# Fitting a nanobody to the loops and strands of NtaB

How does a protein grip a surface where greasy side chains sit among acidic ones and flexible loops expose their backbone? Covering the nonpolar parts releases water, but every polar group buried along the way needs a new partner. That is the problem at this site on NtaB, an NADH-dependent FMN reductase from Alphaproteobacteria.

The binder is a nanobody, a single antibody domain with three variable loops, CDR1 to CDR3. All structures and binding effects here are computed estimates, and none has been tested by experiment.

Target sequence: MNAFDPTQDARAFRDALGAYATGVTVVTVPSADGPIGITANSFASVSLDPPLVLWSPAKSSKRFNYFTGAKHFAIHVLDAHQKQLCDGFTKNKSAFDGFDVSMNENNVPLIEGCLARFECSLHAEHDAGDHTIIIGQVTRAQSRDGLPLLFQSGKFVSLKG

Starting nanobody: QVQLVESGGGLVQAGGSLRLSCGASGTTFISVWTGWYRQASGKQRELVASITLNGVAYYADSVKGRFTISRDNAKNTVYLQMNSLKPEDTAVYYCKAIFSLSGKLRSYWGQGTQVTVSS

The predicted pose of the binder on its target:
Amino acid sequence: MNAFDPTQDARAFRDALGAYATGVTVVTVPSADGPIGITANSFASVSLDPPLVLWSPAKSSKRFNYFTGAKHFAIHVLDAHQKQLCDGFTKNKSAFDGFDVSMNENNVPLIEGCLARFECSLHAEHDAGDHTIIIGQVTRAQSRDGLPLLFQSGKFVSLKG
Amino acid sequence: QVQLVESGGGLVQAGGSLRLSCGASGTTFISVWTGWYRQASGKQRELVASITLNGVAYYADSVKGRFTISRDNAKNTVYLQMNSLKPEDTAVYYCKAIFSLSGKLRSYWGQGTQVTVSS
């Protein structure tokens, strides 16, 4: 295992980052263009009191401007059997057709049947290089038993239950 | 089966007004989002105005102050009031609506209605 300067070896840096397994999420917002969603694996907890979570959209994403500045949004943690939902929003910001979706009081799309769901109000945004960190205060949460959809080393994996 | 029917298009002199209607049939549910798009000859389809279930409206810069989107939930109809029309407003106007039907989002397009503004 050789140390390296991440500014000199972007591939090695991406590989090292991939060693950290994550869940997979879909983040949803209302917009002038209707309901919008995006697949992301940058979700993290921040605080219990107040209840805060974060995720980080890339500035290069064509969807970036739908999410930065959004006063309300929802983060959906995907179940192991929900790869179709992941693939749908990876390809299409409006891939809601065929899924069980409702709208909350702030017109945020809520996808039903996910492992966990966090309805958020915007708490803070921080510029972070080629991403923006979005911190949400969780105003309503739900979860269920189940196994998560996981992402590690560029691959989707599942736990054996 | 849900169908969207646009009406109210036609020929009008510059400075005039038209009111477009997008009526939904085949459902008693109200759309969670409705948008009016237009497509001028040789151009890409563009969003002109949209409205959410709770009445929050968006307008493209080119129509702000001249166009008003509204909804009548009792008639399951969304309107686009177009005032101070200009020749550049000439286009085919389409409504798109999104419904939550049996807990699932479904998108529908109307067939379009021609608006022609003469100078």

Residues are numbered sequentially along each chain, without an antibody numbering scheme. Every mutation is in the nanobody, and each mutant is compared with the parent, the best design up to that point.

## 1. Val32→Trp

Val32, in CDR1, rests against the target's Met103. With tryptophan here, the modelled interaction gets stronger.

The indole keeps Met103 and also reaches the target's Pro35, Ser102 and Pro109, probably covering nonpolar surface that valine is too small to span. CDR3 adjusts too: the nanobody's Lys104 and Leu105 gain hydrogen bonds to the backbone of target Gly98, while its Ser100 loses one to target Val101. This mutant becomes the parent.

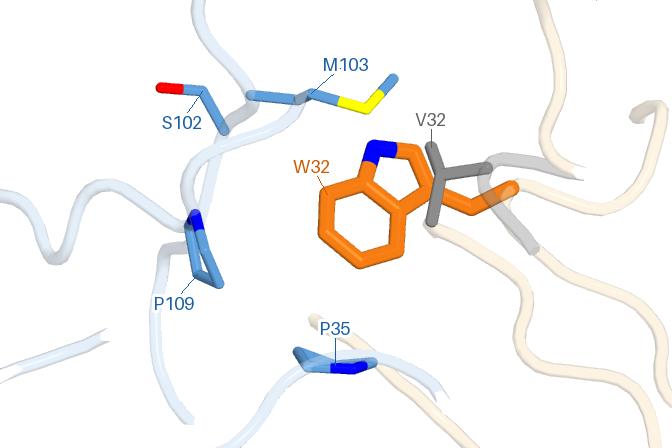
Val32→Trp beside target Pro35, Ser102, Met103 and Pro109, with the old side chain gray, the new one orange and target residues blue. Only one of the repeated predictions is pictured each time, with dashes for its possible hydrogen bonds; a bond that most other predictions lack is treated as absent in the text.

## 2. Asn54→Leu

In CDR2, Asn54 makes a hydrogen bond to the target's Asn107. Swapping it for leucine is predicted to be deleterious.

Leucine lies against target Met103 and Asn107 but cannot form that bond, and the nanobody's Trp33 loses its bond to the backbone of target Ala32. In this parent, the added nonpolar contact apparently does not cover the cost.

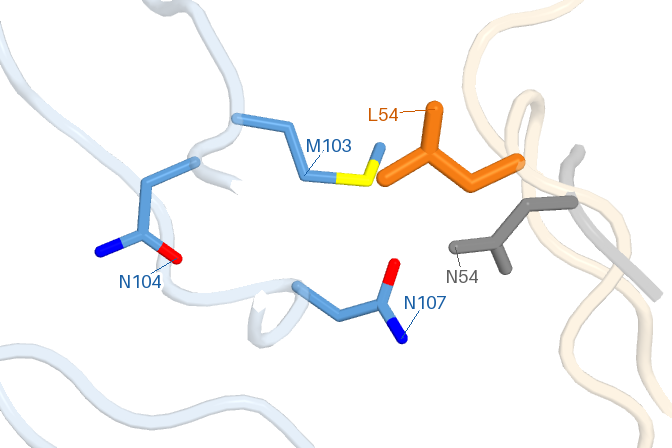
Asn54→Leu with target Met103, Asn104 and Asn107.

## 3. Tyr58→Asp

Tyr58, also in CDR2, lies over the target's Ala32. Aspartate here is expected to reduce affinity sharply.

The complex can no longer be modelled with confidence, so there are no new contacts to read. Losing a broad ring and bringing a negative charge near a loop that carries target Asp33 could both contribute.

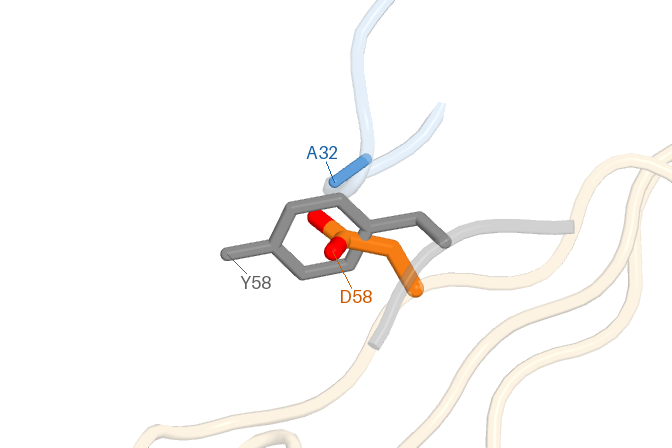
Tyr58→Asp with target Ala32.

## 4. Val56→Thr

Val56 of CDR2 only grazes the target's Asn107. The change to threonine is predicted to be neutral.

Threonine has nearly the same shape and stays just as peripheral, which may be why its hydroxyl makes little difference. The parent is kept.

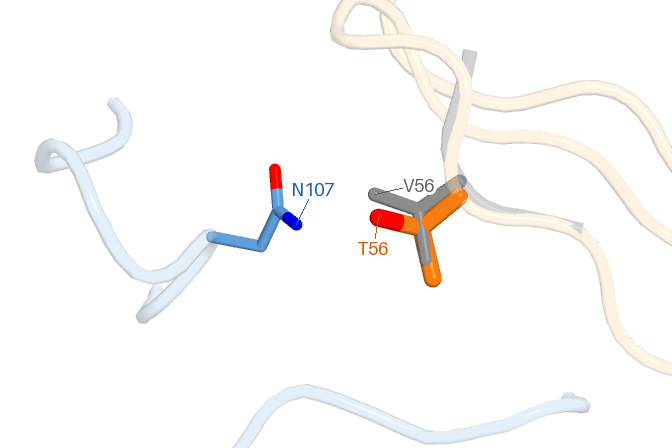
Val56→Thr with target Asn107.

## 5. Tyr58→Asn

Here the ring covering target Ala32 gives way to a small, uncharged amide. The modelled interface deteriorates badly.

No reliable binding geometry emerges. Since asparagine is neutral, charge alone is unlikely to explain the aspartate result, and the missing ring is the common factor.

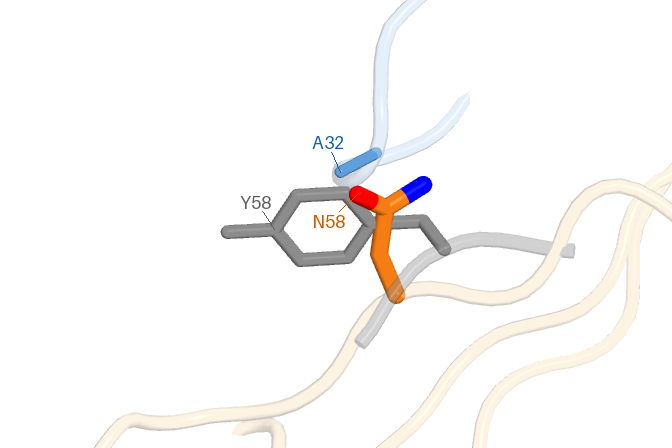
Tyr58→Asn with target Ala32.

## 6. Arg106→Lys

Arg106, in CDR3, brushes the target's Asp97 and Gly98. Lysine leaves the modelled interaction about as strong as before.

It keeps the positive charge and a faint contact with Asp97. The bond from nanobody Trp33 to target Ala32 disappears without evident cost, so that bond seems dispensable. The parent stays.

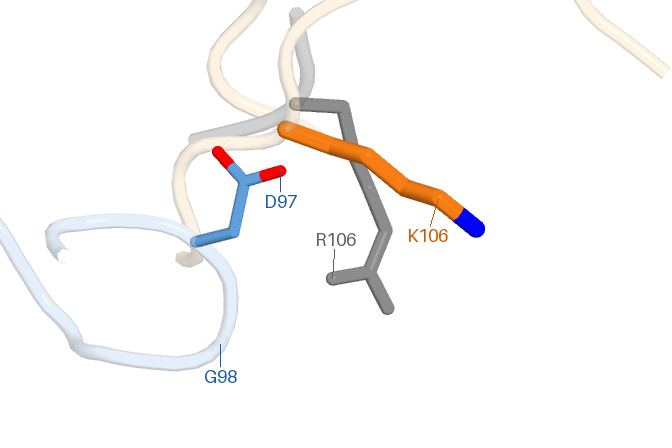
Arg106→Lys with target Asp97 and Gly98.

## 7. Arg106→Leu

The same arginine, at the fringe of target Asp97 and Gly98, now becomes an uncharged leucine. This is expected to hurt.

Leucine skims the same residues, while the nanobody's Lys104 loses its hydrogen bond to Gly98. Given that lysine is tolerated, a positive charge near this acidic loop may be useful even without close contact.

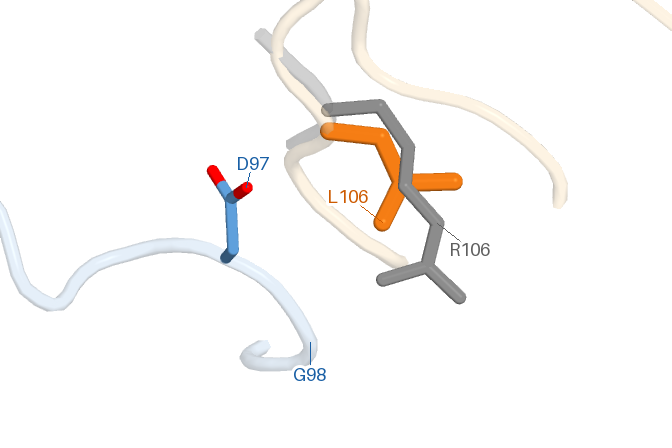
Arg106→Leu with target Asp97 and Gly98.

## 8. Tyr58→His

Histidine puts a smaller, more polar ring where tyrosine meets target Ala32. The modelled interaction gets much weaker.

The nanobody's placement becomes uncertain. Aromaticity alone is evidently not enough, and tyrosine's size or hydroxyl may matter.

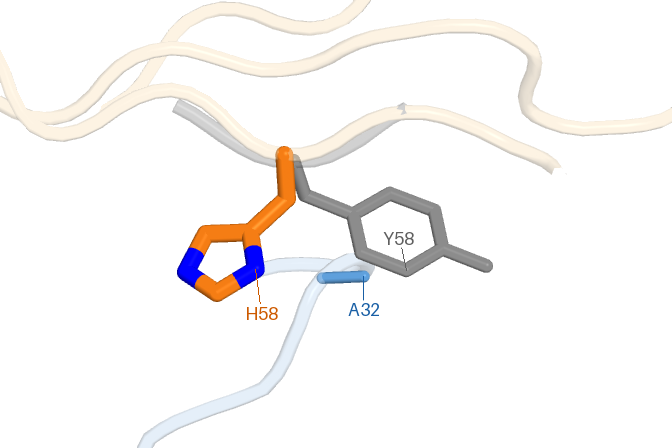
Tyr58→His laid onto the parent's pose, with target Ala32.

## 9. Leu53→Arg

Leu53 in CDR2 sits against the target's Met103. Arginine is predicted to reduce affinity.

It still touches Met103, so the contacts do not explain the loss. A charged side chain may simply be a poorer neighbor for methionine than leucine is.

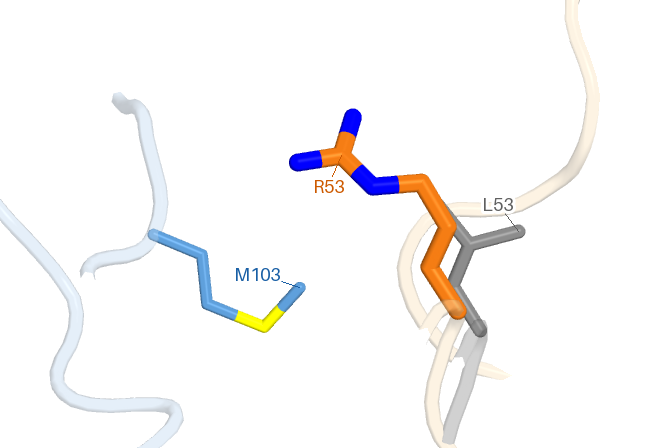
Leu53→Arg with target Met103.

## 10. Lys104→Arg

Lys104 of CDR3 lies along the target's Gly98 and Phe99, hydrogen-bonds to the Gly98 backbone and forms a salt bridge with target Asp100. With arginine in its place, the modelled interface deteriorates.

Arginine stays against Gly98 and Phe99 but makes neither polar interaction, and a contact gained between nanobody Thr52 and target Asn107 does not compensate. The flat guanidinium group probably fits less well than lysine's compact amine.

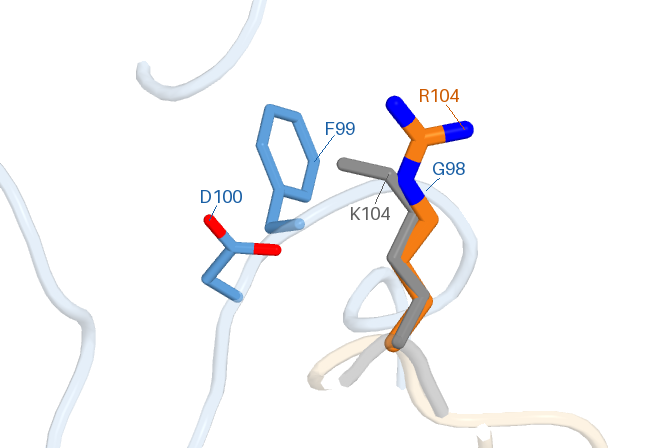
Lys104→Arg with target Gly98, Phe99 and Asp100.

## 11. Ser50→Phe, Thr52→Gln and Tyr58→Ile

All these positions belong to CDR2. Ser50 hydrogen-bonds to the backbone of target Ala32, Thr52 lightly touches target Asn107, and Tyr58 covers Ala32. Together the mutations are predicted to be strongly deleterious.

The model finds no convincing arrangement. Phenylalanine cannot make serine's bond and the tyrosine ring is gone, but the damage cannot be assigned to any one mutation.

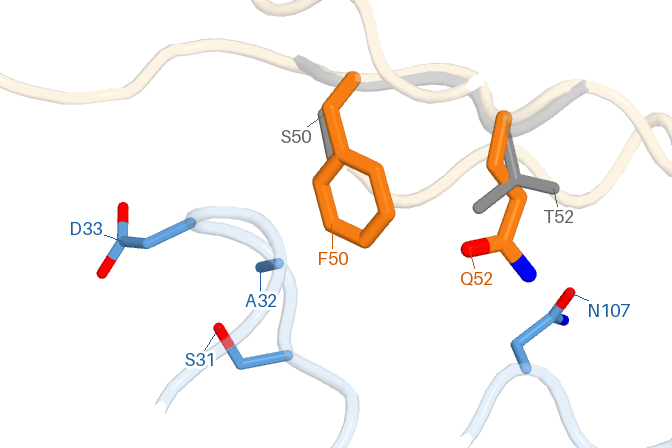
Ser50→Phe and Thr52→Gln laid onto the parent's pose, with target Ser31, Ala32, Asp33 and Asn107.

## 12. Lys104→Gln

Glutamine removes the charge from the lysine that runs past target Gly98 and Phe99 to pair with Asp100. A large drop in affinity is expected.

The complex has no dependable model. Arginine costs less than glutamine, which suggests that positive charge matters here and that lysine presents it best.

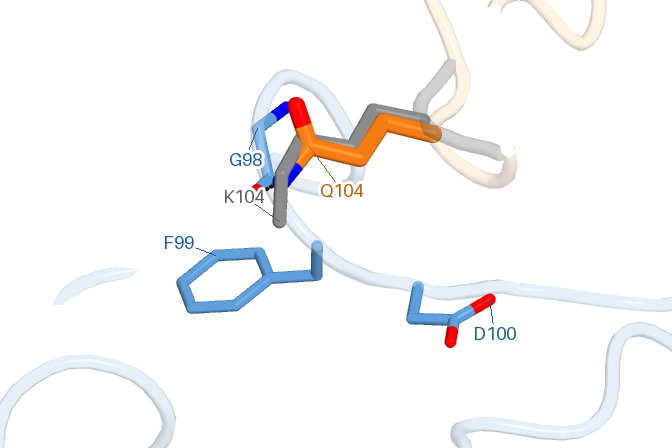
Lys104→Gln with target Gly98, Phe99 and Asp100.

## 13. Tyr58→Ser

Serine retains a hydroxyl but drops the ring that contacts target Ala32. This is expected to hurt severely.

Again the nanobody cannot be placed reliably. A hydroxyl on so short a side chain presumably replaces neither tyrosine's reach nor its surface.

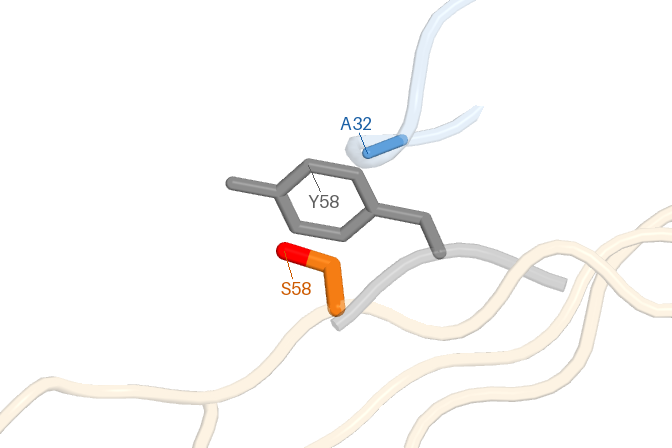
Tyr58→Ser with target Ala32.

## 14. Val56→Thr, Arg106→Lys and Ser107→Thr

Val56 is at the edge of target Asn107, and Arg106 at the edge of target Asp97 and Gly98. The nanobody's Ser107, in CDR3, hydrogen-bonds to Asp97 through both backbone and side chain. With the combination, the modelled interface improves.

Thr107 preserves those bonds, and Thr56 and Lys106 remain marginal. Nanobody Trp33 and Lys104 lose their bonds to the target backbone, so the contacts do not account for the gain. The mutations at 56 and 106 are each neutral alone, which hints at Thr107, but it is never tested by itself and the effect could be joint. All three carry forward into the new parent.

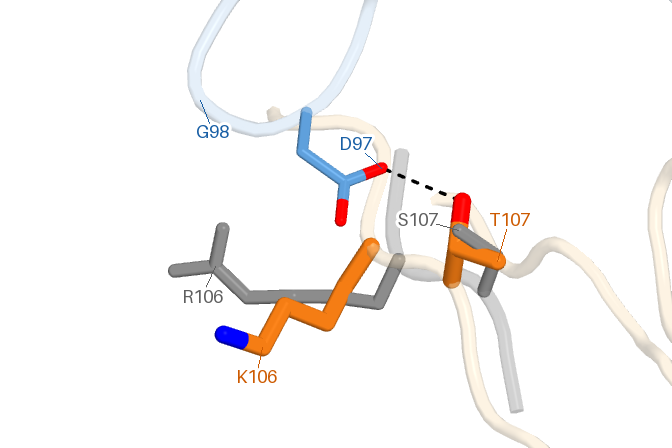
Ser107→Thr and Arg106→Lys with target Asp97 and Gly98.

## 15. Asn54→Lys, Tyr58→Asp and Thr107→Pro

In the parent, Asn54 bonds to target Asn107, Tyr58 covers target Ala32, and Thr107 bonds to target Asp97. Changing them together makes the modelled interaction far weaker.

No trustworthy complex results. Tyr58→Asp is already very damaging alone in the earlier parent, and proline lacks both a backbone NH and a hydroxyl to offer Asp97. The separate contributions remain unknown.

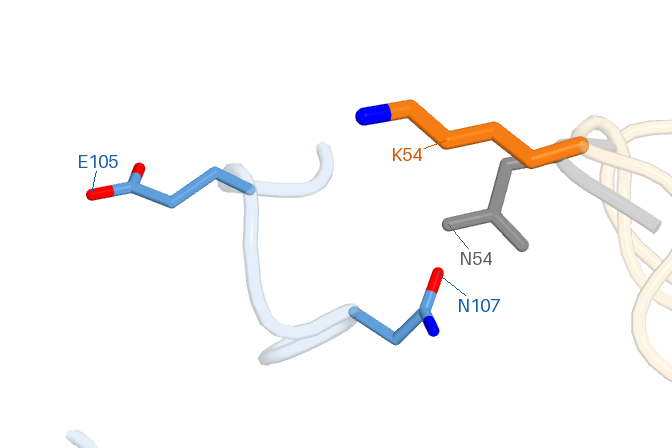
Asn54→Lys laid onto the parent's pose, with target Glu105 and Asn107.

## 16. Thr107→Tyr

This mutant trades the threonine that hydrogen-bonds to target Asp97 for a much larger hydroxyl-bearing residue. The predicted effect is deleterious.

Tyrosine leans on Asp97 and reaches the backbone of target Ser94 with a hydrogen bond, while nanobody Lys104 regains its bond to target Gly98. The bonds to Asp97 are lost, however, and a short side chain seems better suited to engaging that carboxylate.

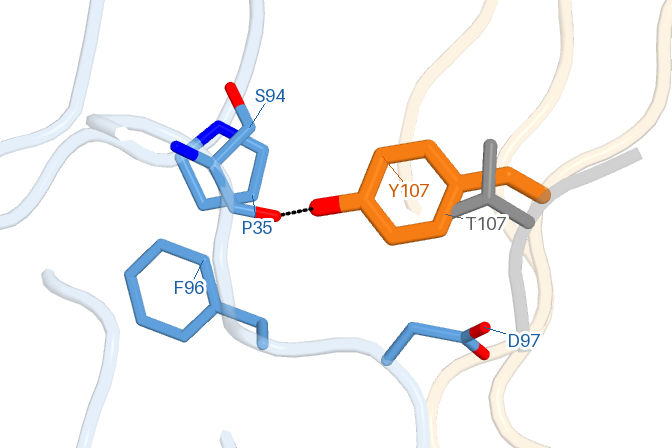
Thr107→Tyr with target Pro35, Ser94, Phe96 and Asp97.

## 17. Asn54→Leu

Asn54 still hydrogen-bonds to target Asn107, but the parent now carries Thr56, Lys106 and Thr107. In this setting, leucine is expected to enhance affinity.

Leu54 contacts target Met103 and Glu105, rather than Met103 and Asn107 as in mutant 2. Nanobody Leu53 settles back against Met103, and Trp32 gains a hydrogen bond to the backbone of target Val101. The altered background may let the leucine join a nonpolar cluster around the methionine, reversing its earlier effect. This mutant becomes the parent.

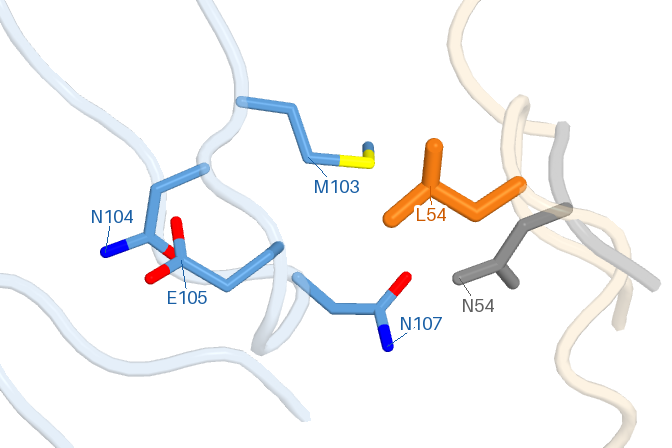
Asn54→Leu with target Met103, Asn104, Glu105 and Asn107.

## 18. Gly103→Asn

The nanobody's Gly103, in CDR3, makes only glancing contact with target Phe99 and Asp100. Asparagine is predicted to leave affinity essentially unchanged.

It is equally distant from both, so the added amide seems to find no useful partner. Glycine is retained.

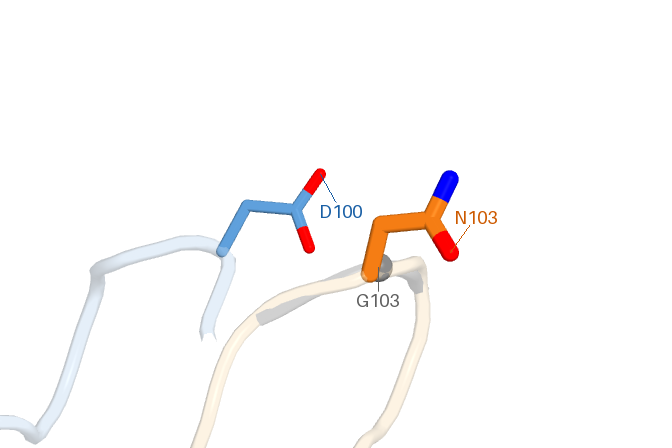
Gly103→Asn with target Asp100.

## What this target wants from a binder

The best design is mutant 17, which combines Val32→Trp, Asn54→Leu, Val56→Thr, Arg106→Lys and Ser107→Thr. Its interface is modelled with confidence, and its predicted binding is far stronger than that of the starting nanobody.

Final nanobody: QVQLVESGGGLVQAGGSLRLSCGASGTTFISWWTGWYRQASGKQRELVASITLLGTAYYADSVKGRFTISRDNAKNTVYLQMNSLKPEDTAVYYCKAIFSLSGKLKTYWGQGTQVTVSS

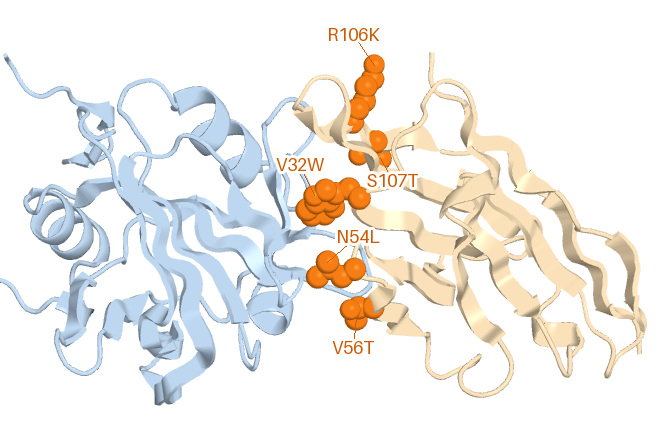
The final complex, with the target pale blue, the nanobody pale orange and side chains that differ from the start as orange spheres.

The predictions favor nonpolar cover around the target's Met103. The nanobody's Trp32 spans this patch from target Pro35 to Pro109, with Leu53 and Leu54 also on the methionine. Leu54 is expected to help only in the later background, where nanobody Thr52 and Thr56 end up supplying the hydrogen bonds to target Asn107.

At the target's Ala32, the models favor keeping the nanobody's Tyr58, with Ser50 bonded to the backbone. Along the acidic loop from target Asp97 to Asp100, they prefer lysine at nanobody position 104, although its salt bridge is absent from the final model, a positive charge at 106, and a small hydroxyl side chain at 107. Nanobody Leu105, never varied, pairs backbone to backbone with the same loop.

The predictions argue against smaller polar residues at nanobody position 58, arginine at 53 or 104, loss of charge at 104 or 106, and a bulky ring at 107. They also favor retesting a rejected mutation once the parent has changed.